# Designing an antibody against gacHH

The target is the Rho GTPase-activating protein gacHH from Dictyostelium discoideum.

Target sequence: SNKESLPFRRDVIEKVINHLRENSLDTEGIFRLSGNMESVRGIVKSFAHGEPNLSFEVHNISNALKHYLRSLDPPLIPYEFFLMLLDARKNEDAETIRNIFWKIPSDNRVVLTLLVDLMVKISENSNVNKMNSKNLSIVFGPTILKPRTPTLDRMALMTETQLQCGIIQTFIEDFHYIF

Starting antibody Fv, with heavy and light chains each numbered sequentially: VH: EVQLVESGGDLVQPGGSLRLSCAASGFTFSSYWMNWVRQAPGKGLEWVSFISDEGSVIYYADSVKGRFTISRDNAKKSLYLQMTSLRAEDTAVYYCARDDWEYFDLWGQGTLVTVSS VL: EIVMTQSPATLSVSPGERATLSCRASQSVYSDLAWYQQKPGQAPRRLIYGASTRATGIPARFSGSGSGTEFTLTISSLQSEDFAIYYCQQYEDWPLTFGGGTKVEIK

Co-folded model of the target and the binder:
């Protein structure tokens, strides 16, 4: 891994998600608008150290969570599920997506459930916060679901990225069926 | 001041290649999703391509898929469009546009690409 | 893809009068619709987003209405600087698509 690879800390992610659930549902552009990069960098370090510092403006917290999740190796959805999920999405097979979700290791499933539940709550308030399921899927698709070996083919990469976003969109829109 | 400046438009022959650049200033470029939009002479607007803030999510119009490649360099605050296999119907003014909820709040002045024998 | 159809193609209006521009989507775009103004030799300028919300700095004489598949831009008292081409754009789904434009010109 590179020097930006960070340890998976379930307890930290849970605290951050719960904080955001309490503080972000009315925030315009949550997860899309930038934060102060110096603050975000420091917050990400606190996540990695296991002692999350949440005494910051909410955009800094959401950006820190986004960057922390991007830095996980393996990603939140482990590599071995990537191709299975993409194929199930291509076939529009929500039942298979549900079956694959329940095979993901339990710590990852709990975190993914909390994260997608947060996204559902944000999208239900999109008339205020401006973040619908499509917008959230662009933010989180490549953040939590990625291949072990990225393709070099530009058309294949575009197709994979669209499917990655589609899987997150499915998670949000079919939350109660899949989770 | 907040602005986008396109460059690289030129006269090229069909089948040729061209690279467009867009320089951003006055805002945090790395925080914005970006687009290319084109307008053929005397015609309407046509969306061409989208790229997310980190460059990981990319979309193309069907008319340019496989021929155009969007990219960005956040350190240089620059957006690019690499065009290959150019056709007469690609003749247009190409605008760099800053994405604000998938509509465009900041536009450059455009750069003209002419594809002609 | 969602096809956006604008009518009329050209609208001839006297200064001080009301202009009404129509935009129709081939399927529901909800309220995910923007309006732009473009003058000759210039880039488009955003007027309206969310079907009805004026962008910062846009005069009150511009108003948008509609939802679903039918949308209207109204200019309540045309000024000399308002003679331009107007485009609608949907942003509900990829690809992002524009209407063909309505040219508002002096009668």
């Amino acid at each position: 891994s590179n020097k930006e690879s960070l340890p998976f800390r379930r307890d930290v992610i849970e605290k951050v998600i719960n904080h955001l659930r309490e503080n972000s549902l009315d925030t315009e552009g949550i997860f899309r608008l930038s934060g102060n990069m110096e603050s975000v960098r420091g917050i990400v370090k606190s996540f990695a150290h296991g002692e999350p510092n949440l005494s910051f403006e909410v955009h800094n917290i959401s950006n820190a969570l986004k960057h922390y999740l991007r830095s996980l190796d393996p990603p939140l959805i482990p590599y071995e599920f990537f191709l299975m999920l993409l194929d199930a999405r291509k076939n529009e097979d929500a039942e298979t997506i549900r079956n694959i979700f329940w095979k993901i290791p339990s710590d990852n499933r709990v975190v993914l459930t909390l994260l997608v539940d947060l996204m559902v709550k944000i999208s239900e308030n999109s008339n205020v916060n401006k973040m619908n399921s499509k917008n959230l899927s662009i933010v989180f698709g490549p953040t939590i679901l990625k291949p072990r070996t990225p393709t070099l083919d530009r058309m294949a990469l575009m197709t994979e990225t669209q499917l990655q976003c589609g899987i997150i969109q499915t998670f949000i829109e079919d939350f109660h069926y899949i989770f | 001041e907040v602005q986008l400046v396109e460059s690289g438009g030129d006269l090229v022959q069909p089948g040729g290649s061209l690279r467009l650049s867009c320089a951003a200033s006055g805002f945090t470029f790395s925080s914005y999703w970006m687009n290319w939009v084109r307008q053929a002479p005397g015609k309407g607007l046509e969306w061409v391509s989208f790229i997310s803030d980190e460059g990981s999510v990319i979309y193309y119009a069907d008319s340019v898929k496989g021929r155009f490649t969007i990219s960005r360099d956040n350190a240089k605050k620059s957006l690019y469009l690499q065009m290959t296999s150019l056709r007469a119907e690609d003749t247009a003014v190409y605008y760099c546009a800053r994405d604000d909820w998938e509509y465009f709040d900041l536009w450059g002045q455009g750069t003209l690409v002419t594809v002609s024998s | 893809e969602i096809v956006m159809t604008q009518s009329p193609a050209t609208l001839s209006v006297s200064p001080g009068e009301r202009a009404t521009l129509s935009c129709r989507a081939s399927q529901s775009v909800y309220s995910d619709l923007a309006w732009y103004q473009q003058k000759p030799g210039q880039a488009p300028r955003r007027l309206i987003y969310g079907a009805s919300t004026r962008a910062t700095g846009i005069p009150a004489r511009f108003s948008g209405s509609g939802s679903g598949t039918e949308f209207t831009l109204t200019i309540s008292s045309l000024q000399s600087e308002d003679f331009a081409i107007y485009y609608c754009q949907q942003y509900e789904d990829w690809p992002l698509t524009f209407g063909g434009g309505t040219k508002v010109e002096i009668k």

All structures and binding changes here are computed predictions, not measurements.

## The CDR-H2 loop

What does heavy E54->D + heavy G55->Y do to a starting design that the model cannot place reliably on the target? It ranks equally poorly. A shorter acid and a new aromatic ring leave the placement unresolved, so the starting design remains the reference, the running best against which each trial is compared.

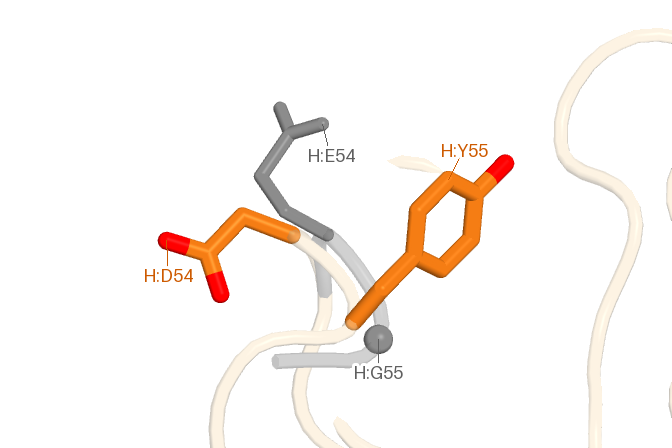
Heavy E54->D + heavy G55->Y, with the old binder overlaid on the new pose, old side chains gray and new ones orange; target residues, blue elsewhere, are too distant to draw. Throughout, dashed lines are the polar contacts of just the one model drawn; the text follows the consensus of the predictions, so the two can differ.

How about heavy E54->D + heavy G55->S + light G50->Y, again with no known contacts to replace? The ranking stays just as low, with no dependable interface to interpret.

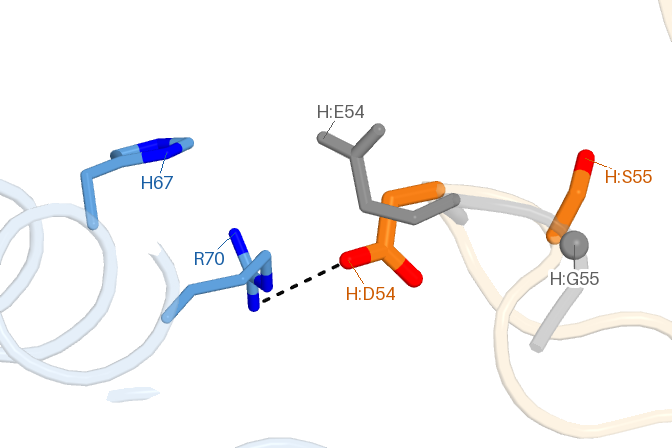
Heavy E54->D + heavy G55->S, with target H67 and R70.

What if heavy E54->D + heavy G55->S comes with the framework substitution heavy G66->D? This ranks no higher and still has no reliable placement, but it is carried forward as the reference.

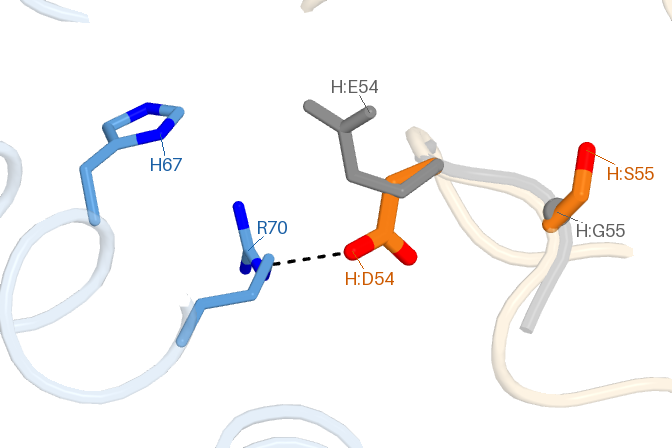
Heavy E54->D + heavy G55->S, near target H67 and R70.

## Across the heavy chain loops

What follows from heavy W33->D + heavy S56->F + heavy W101->D, which trades two tryptophans for acids and adds a ring? The design scores level with the reference. Its position remains uncertain, and it is dropped.

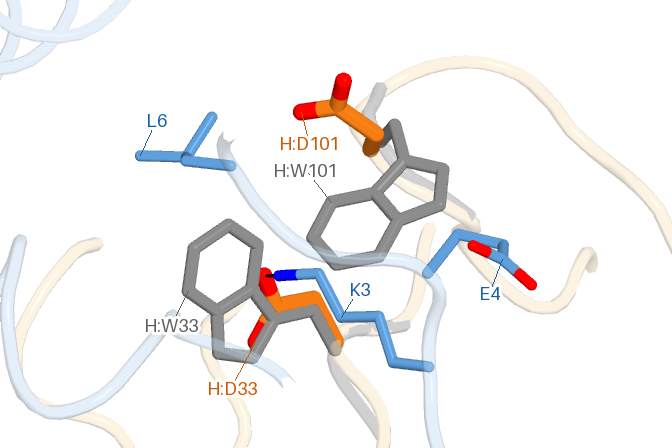
Heavy W101->D + heavy W33->D, with target K3, E4 and L6 and the old binder overlaid on the new pose.

Does heavy S52->Y + heavy D66->G, enlarging a loop residue and restoring the framework glycine, change anything? The prediction is equally poor, and the reference stands.

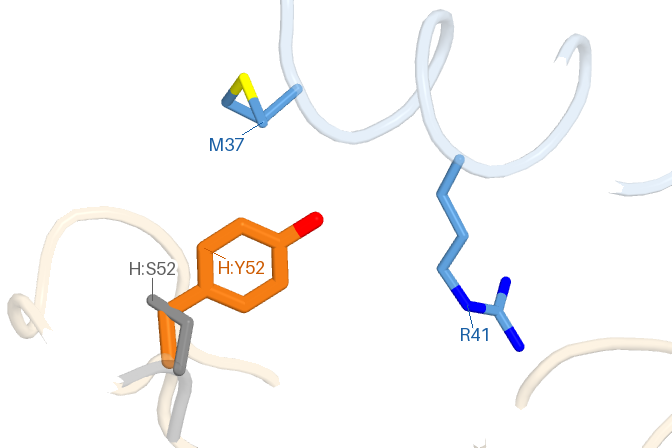
Heavy S52->Y, with target M37 and R41 and the old binder overlaid on the new pose.

And heavy D54->E + heavy E102->W + light D32->H, which lengthens one acid and removes two others? This trial also ties with the reference, offers no trustworthy contacts and is set aside.

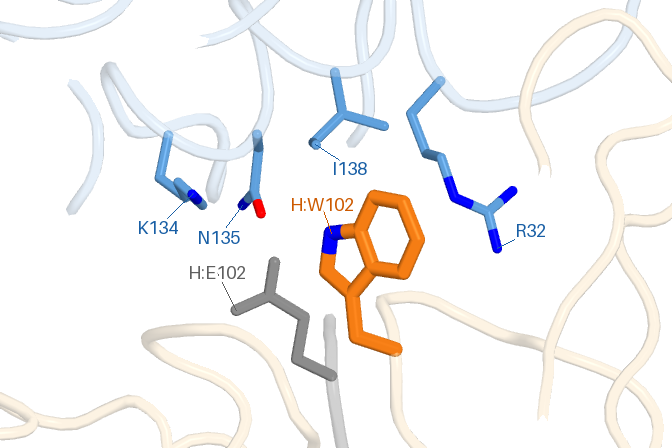
Heavy E102->W, with target R32, K134, N135 and I138.

## The light chain loops

What happens with heavy D66->G + light Y30->G + light E92->Y + light L96->P, whose old residues have no established partners? The design ranks higher and becomes the reference.

An interface can now be read. Heavy G66 grazes target M155 and light Y92 grazes target K134, while light G30 and P96 have no lasting contacts. Such faint touches explain little. Reshaped light loops may matter, but no single substitution can take the credit.

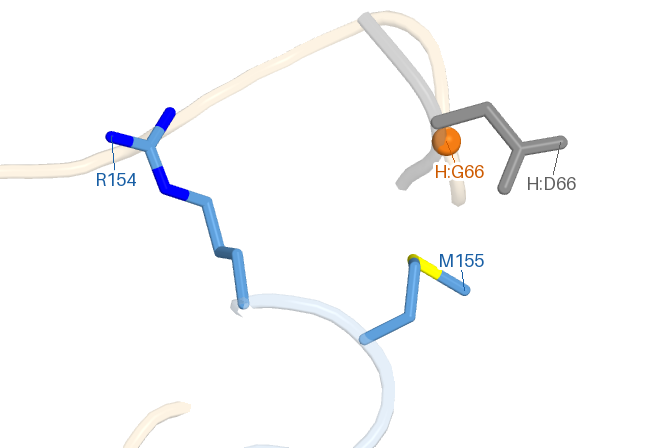
Heavy D66->G, with target R154 and M155.

Light P96 has no regular target partner, so what does reverting it alone, light P96->L, do? It is expected to hurt slightly, and proline stays.

Leucine finds no partner either, although heavy E102 gains packing and a salt bridge with target K134. The contacts do not explain the dip; proline's constrained backbone may hold CDR-L3 in a useful shape.

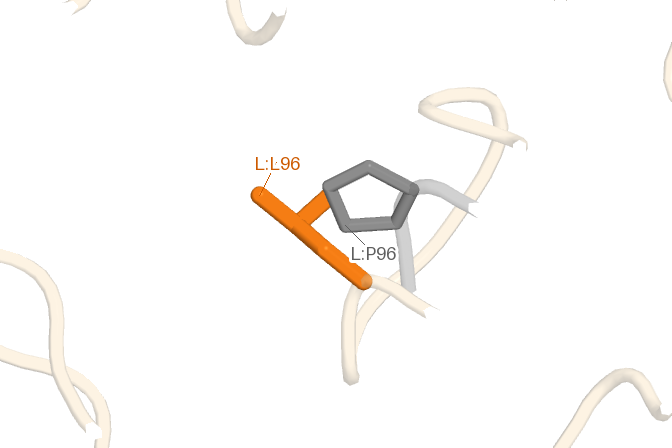
Light P96->L, with no target residue near enough to draw.

## CDR-H2 and the surrounding loops

Heavy S31 hydrogen-bonds to target S34, heavy F50 rests against target I138, and heavy D100 brushes target R32. How does heavy S31->T + heavy F50->W + heavy D100->E fare? It scores slightly above the reference and replaces it.

Heavy T31 loses the hydrogen bond, while heavy W50 and E100 keep their predecessors' contacts. Elsewhere, heavy I58 gains a backbone hydrogen bond to target Q162, and heavy E102 settles against target K134. The small benefit may come from these indirect adjustments.

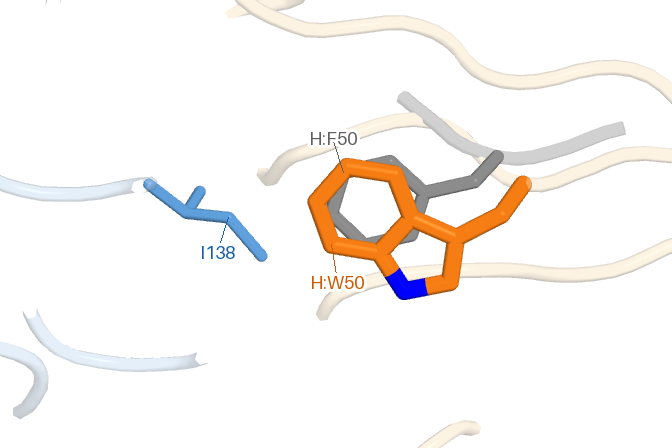
Heavy F50->W, with target I138.

Alongside that backbone bond from heavy I58, heavy Y59 lies against target Q162. What does heavy I58->E + heavy Y59->I do? The modelled interaction gets far weaker, and the pair is rejected.

The antibody can no longer be placed reliably. Adding a charge and replacing a flat ring with a branched side chain plausibly disrupts this stretch's fit, though either substitution could be responsible.

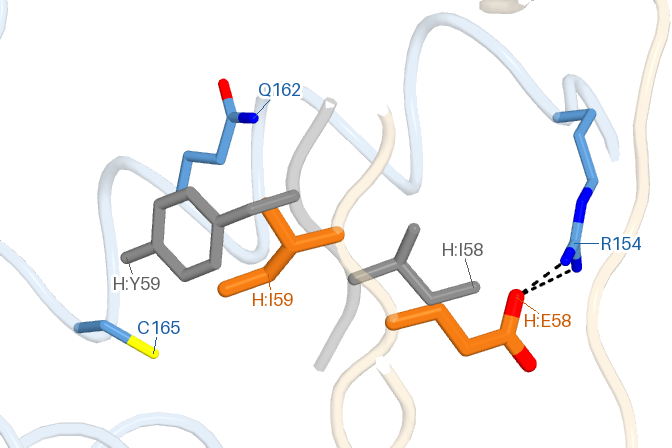
Heavy I58->E + heavy Y59->I, with target R154, Q162 and C165.

What about heavy W50->F + light G30->R, where the tryptophan contacts target I138 and the glycine has no steady partner? The pair is expected to enhance affinity and joins the reference.

Heavy F50 still meets target I138, and light R30 makes no persistent contact. Heavy W33 now presses against target V139, and heavy E102 hydrogen-bonds to the backbone of target N135. The smaller ring may let its neighbours settle closer, but an indirect effect of the arginine is also possible.

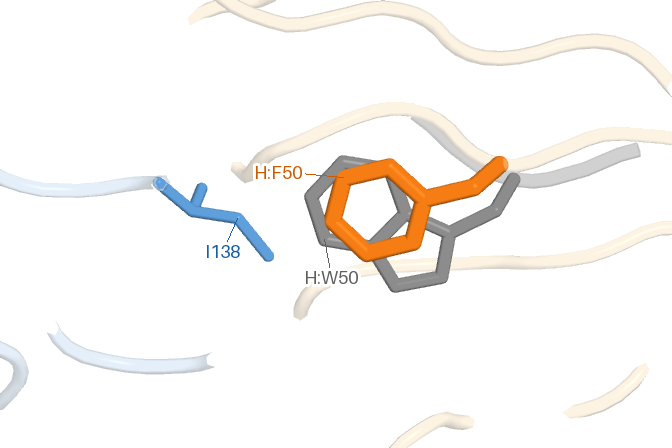
Heavy W50->F, with target I138.

Heavy D54 skims target R70, heavy S55 has no stable contact, and light D93 skims target K134 and Q169. Does heavy D54->S + heavy S55->G + light D93->N matter? Predicted binding is about the same, and the reference is kept.

Neither new heavy residue engages the target, while light N93 retains the faint contacts. Both acids appear dispensable in this setting.

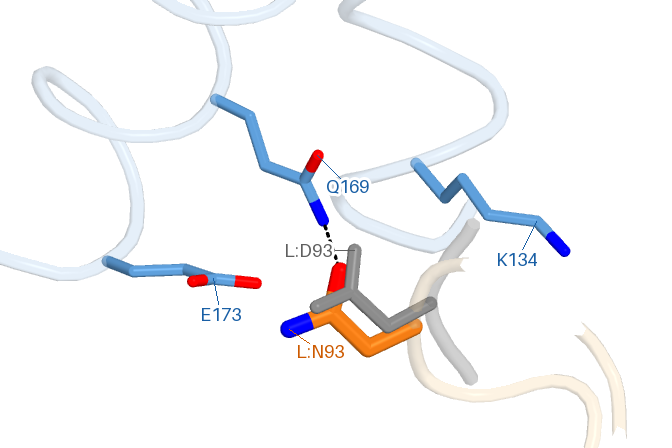
Light D93->N, with target K134, Q169 and E173.

What of heavy D54->F + heavy S55->G + light G50->D, which changes the same heavy positions and a light glycine with no regular partner? It ranks lower and is discarded.

Light D50 forms a salt bridge with target K130, but heavy F54 finds nothing to rest on. Heavy E102 gains a salt bridge with target K134 and loses its bond to the target N135 backbone. That loss, or an exposed hydrophobic ring, may outweigh the new charge pairs.

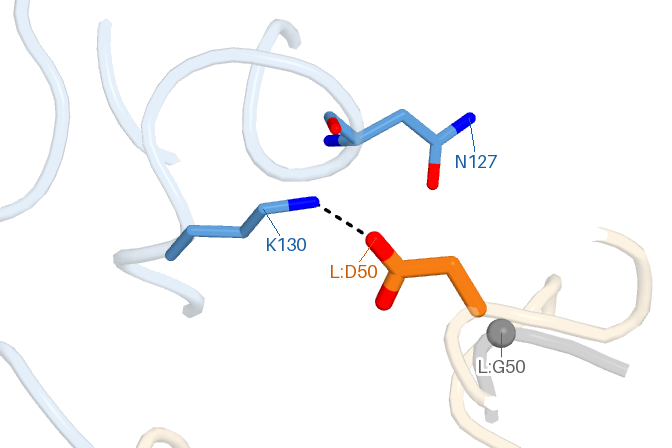
Light G50->D, with target N127 and K130.

With heavy F50 against target I138 and light R30 unengaged, how does heavy F50->W + light R30->K compare? It is expected to reduce affinity, so the reference holds.

Heavy W50 still reaches target I138, but heavy W33 loses target V139, heavy W101 loses target M131, and heavy D99 loses its salt bridge with target R32. The larger ring may displace its neighbours. However, it earlier belonged to a slightly favorable set, and it never changes alone.

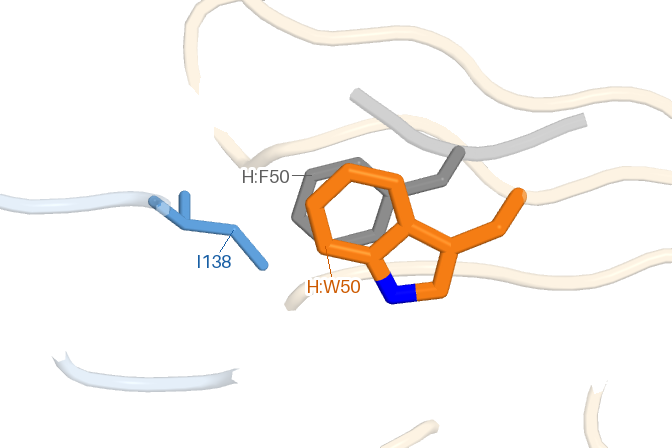
Heavy F50->W, beside target I138.

## CDR-H3 and the adjoining light chain

Heavy E100 makes a backbone hydrogen bond to target R32, while light G50 lacks a partner. What does heavy E100->K + light G50->D bring? It scores about level and is not kept.

Light D50 again pairs with target K130, but heavy K100 has no lasting contact and heavy W101 leaves target M131. Gains and losses may cancel.

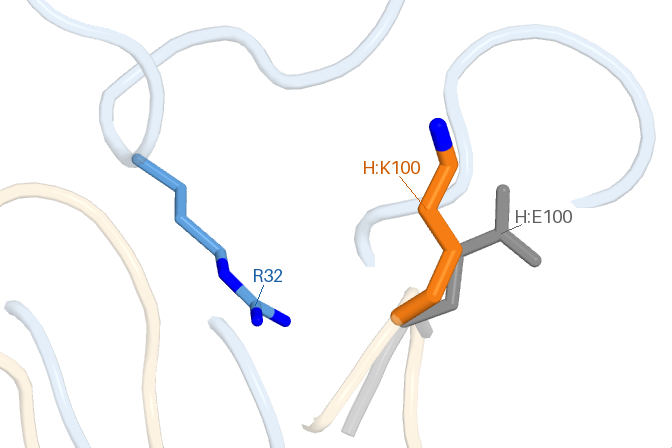
Heavy E100->K, with target R32.

Heavy G66 brushes target M155, heavy Y103 has no consistent contact, and light Y91 only grazes target N132 and K134. What comes of heavy G66->D + heavy Y103->A + light Y91->W? The modelled interaction gets stronger, giving a new reference.

Light W91 now lies against target K134, and heavy D66 lightly touches target R154 and M155. Heavy A103 stays unengaged. Meanwhile, heavy E100 loses its bond to target R32, and heavy W101 and E102 lose packing against target M131 and K134, respectively. A broad indole suits lysine's long hydrocarbon stem, and alanine may make room for it, but the trial does not separate these effects.

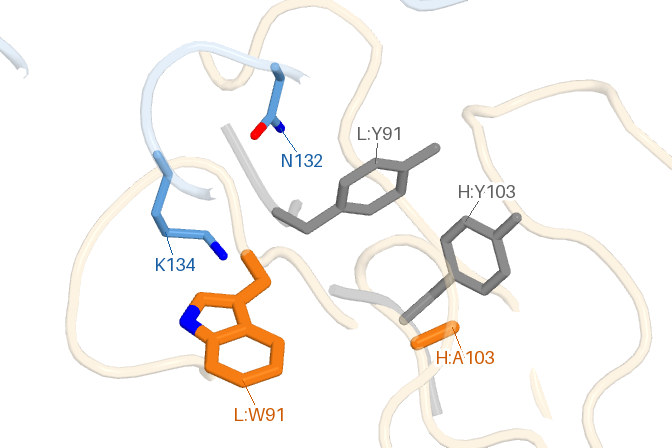
Light Y91->W + heavy Y103->A, with target N132 and K134.

Does heavy N35->H + light A34->H, at two positions without steady target contact, shift the prediction? It hardly moves, and the reference is unchanged.

Neither histidine engages the target. Heavy Y59 gains a hydrogen bond to target Q162, and heavy Y60 and T69 pick up target R154, so added contacts alone do not ensure a higher rank.

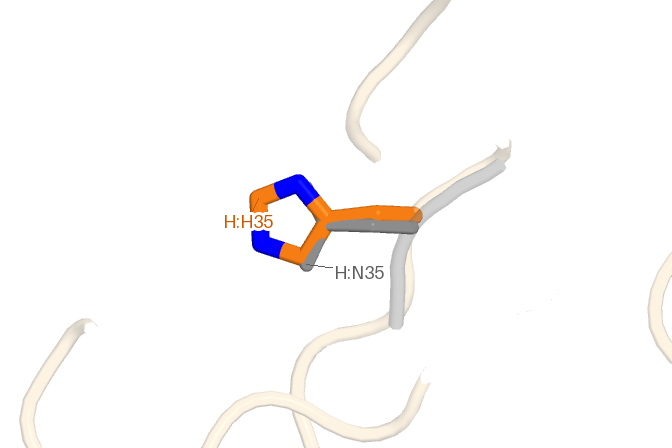
Heavy N35->H, with no target residue near enough to draw.

Heavy E100 now just skims target R32, and heavy L106 has no target partner. Heavy E102 rests on target N132, forms a salt bridge with target K134 and hydrogen-bonds to target N135. What does heavy E100->K + heavy E102->D + heavy L106->I do? It is expected to help and becomes the reference.

Heavy D102 keeps the salt bridge and hydrogen-bonds to both asparagines, while heavy K100 still only skims target R32 and heavy I106 remains unengaged. Light W91 adds a backbone hydrogen bond to target K134, and heavy T69 a hydrogen bond to target R154. The shorter acid may fit this polar patch more neatly, although its contribution is not isolated.

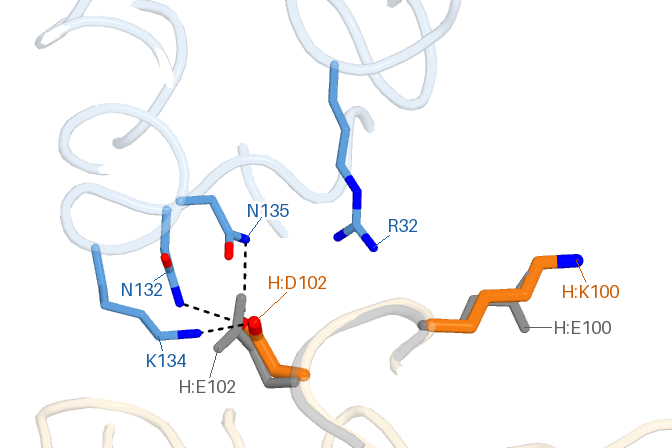
Heavy E102->D + heavy E100->K, with target R32, N132, K134 and N135.

## The whole interface

This last reference is the best design overall, ranking far above the start with a confidently predicted interface.

Its sequence: VH: EVQLVESGGDLVQPGGSLRLSCAASGFTFSTYWMNWVRQAPGKGLEWVSFISDDSSVIYYADSVKDRFTISRDNAKKSLYLQMTSLRAEDTAVYYCARDKWDAFDIWGQGTLVTVSS VL: EIVMTQSPATLSVSPGERATLSCRASQSVRSDLAWYQQKPGQAPRRLIYGASTRATGIPARFSGSGSGTEFTLTISSLQSEDFAIYYCQQWYDWPPTFGGGTKVEIK

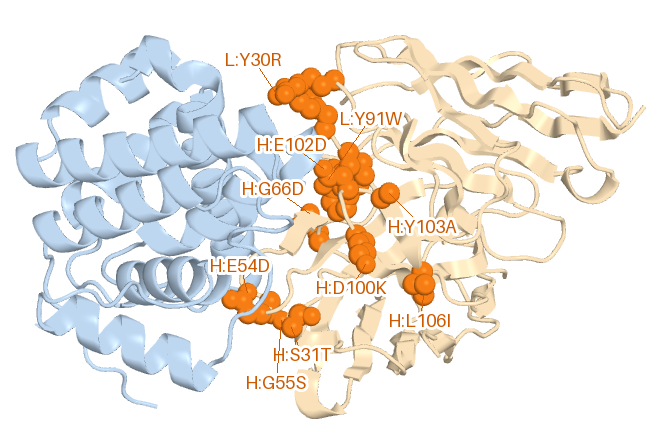
The final complex, with the target pale blue, the binder pale orange and side chains that differ from the start as orange spheres.

The predictions favor aromatic and hydrophobic cover for target I138, supplied by heavy W33, F50 and V57 and light W94. At heavy 50, they lean toward phenylalanine over tryptophan. Around target N132, K134 and N135, they favor a short acid at heavy 102 and tryptophan at light 91, both adopted alongside other substitutions. Light D32 also hydrogen-bonds to target N132.

Nearby, the acid of heavy D99 pairs with target R32, and the large ring of heavy W101 covers target E28, G29 and K130. Heavy I58 and Y59 hold target Q162, while heavy Y60, K65 and T69 extend the interface across target R154, M155 and M158.

The predictions argue most strongly against replacing heavy I58 and Y59 together with an acid and a branched residue, and mildly against swapping light P96 for leucine. They give little reason to chase a salt bridge to target K130, since neither design that forms one scores above its reference.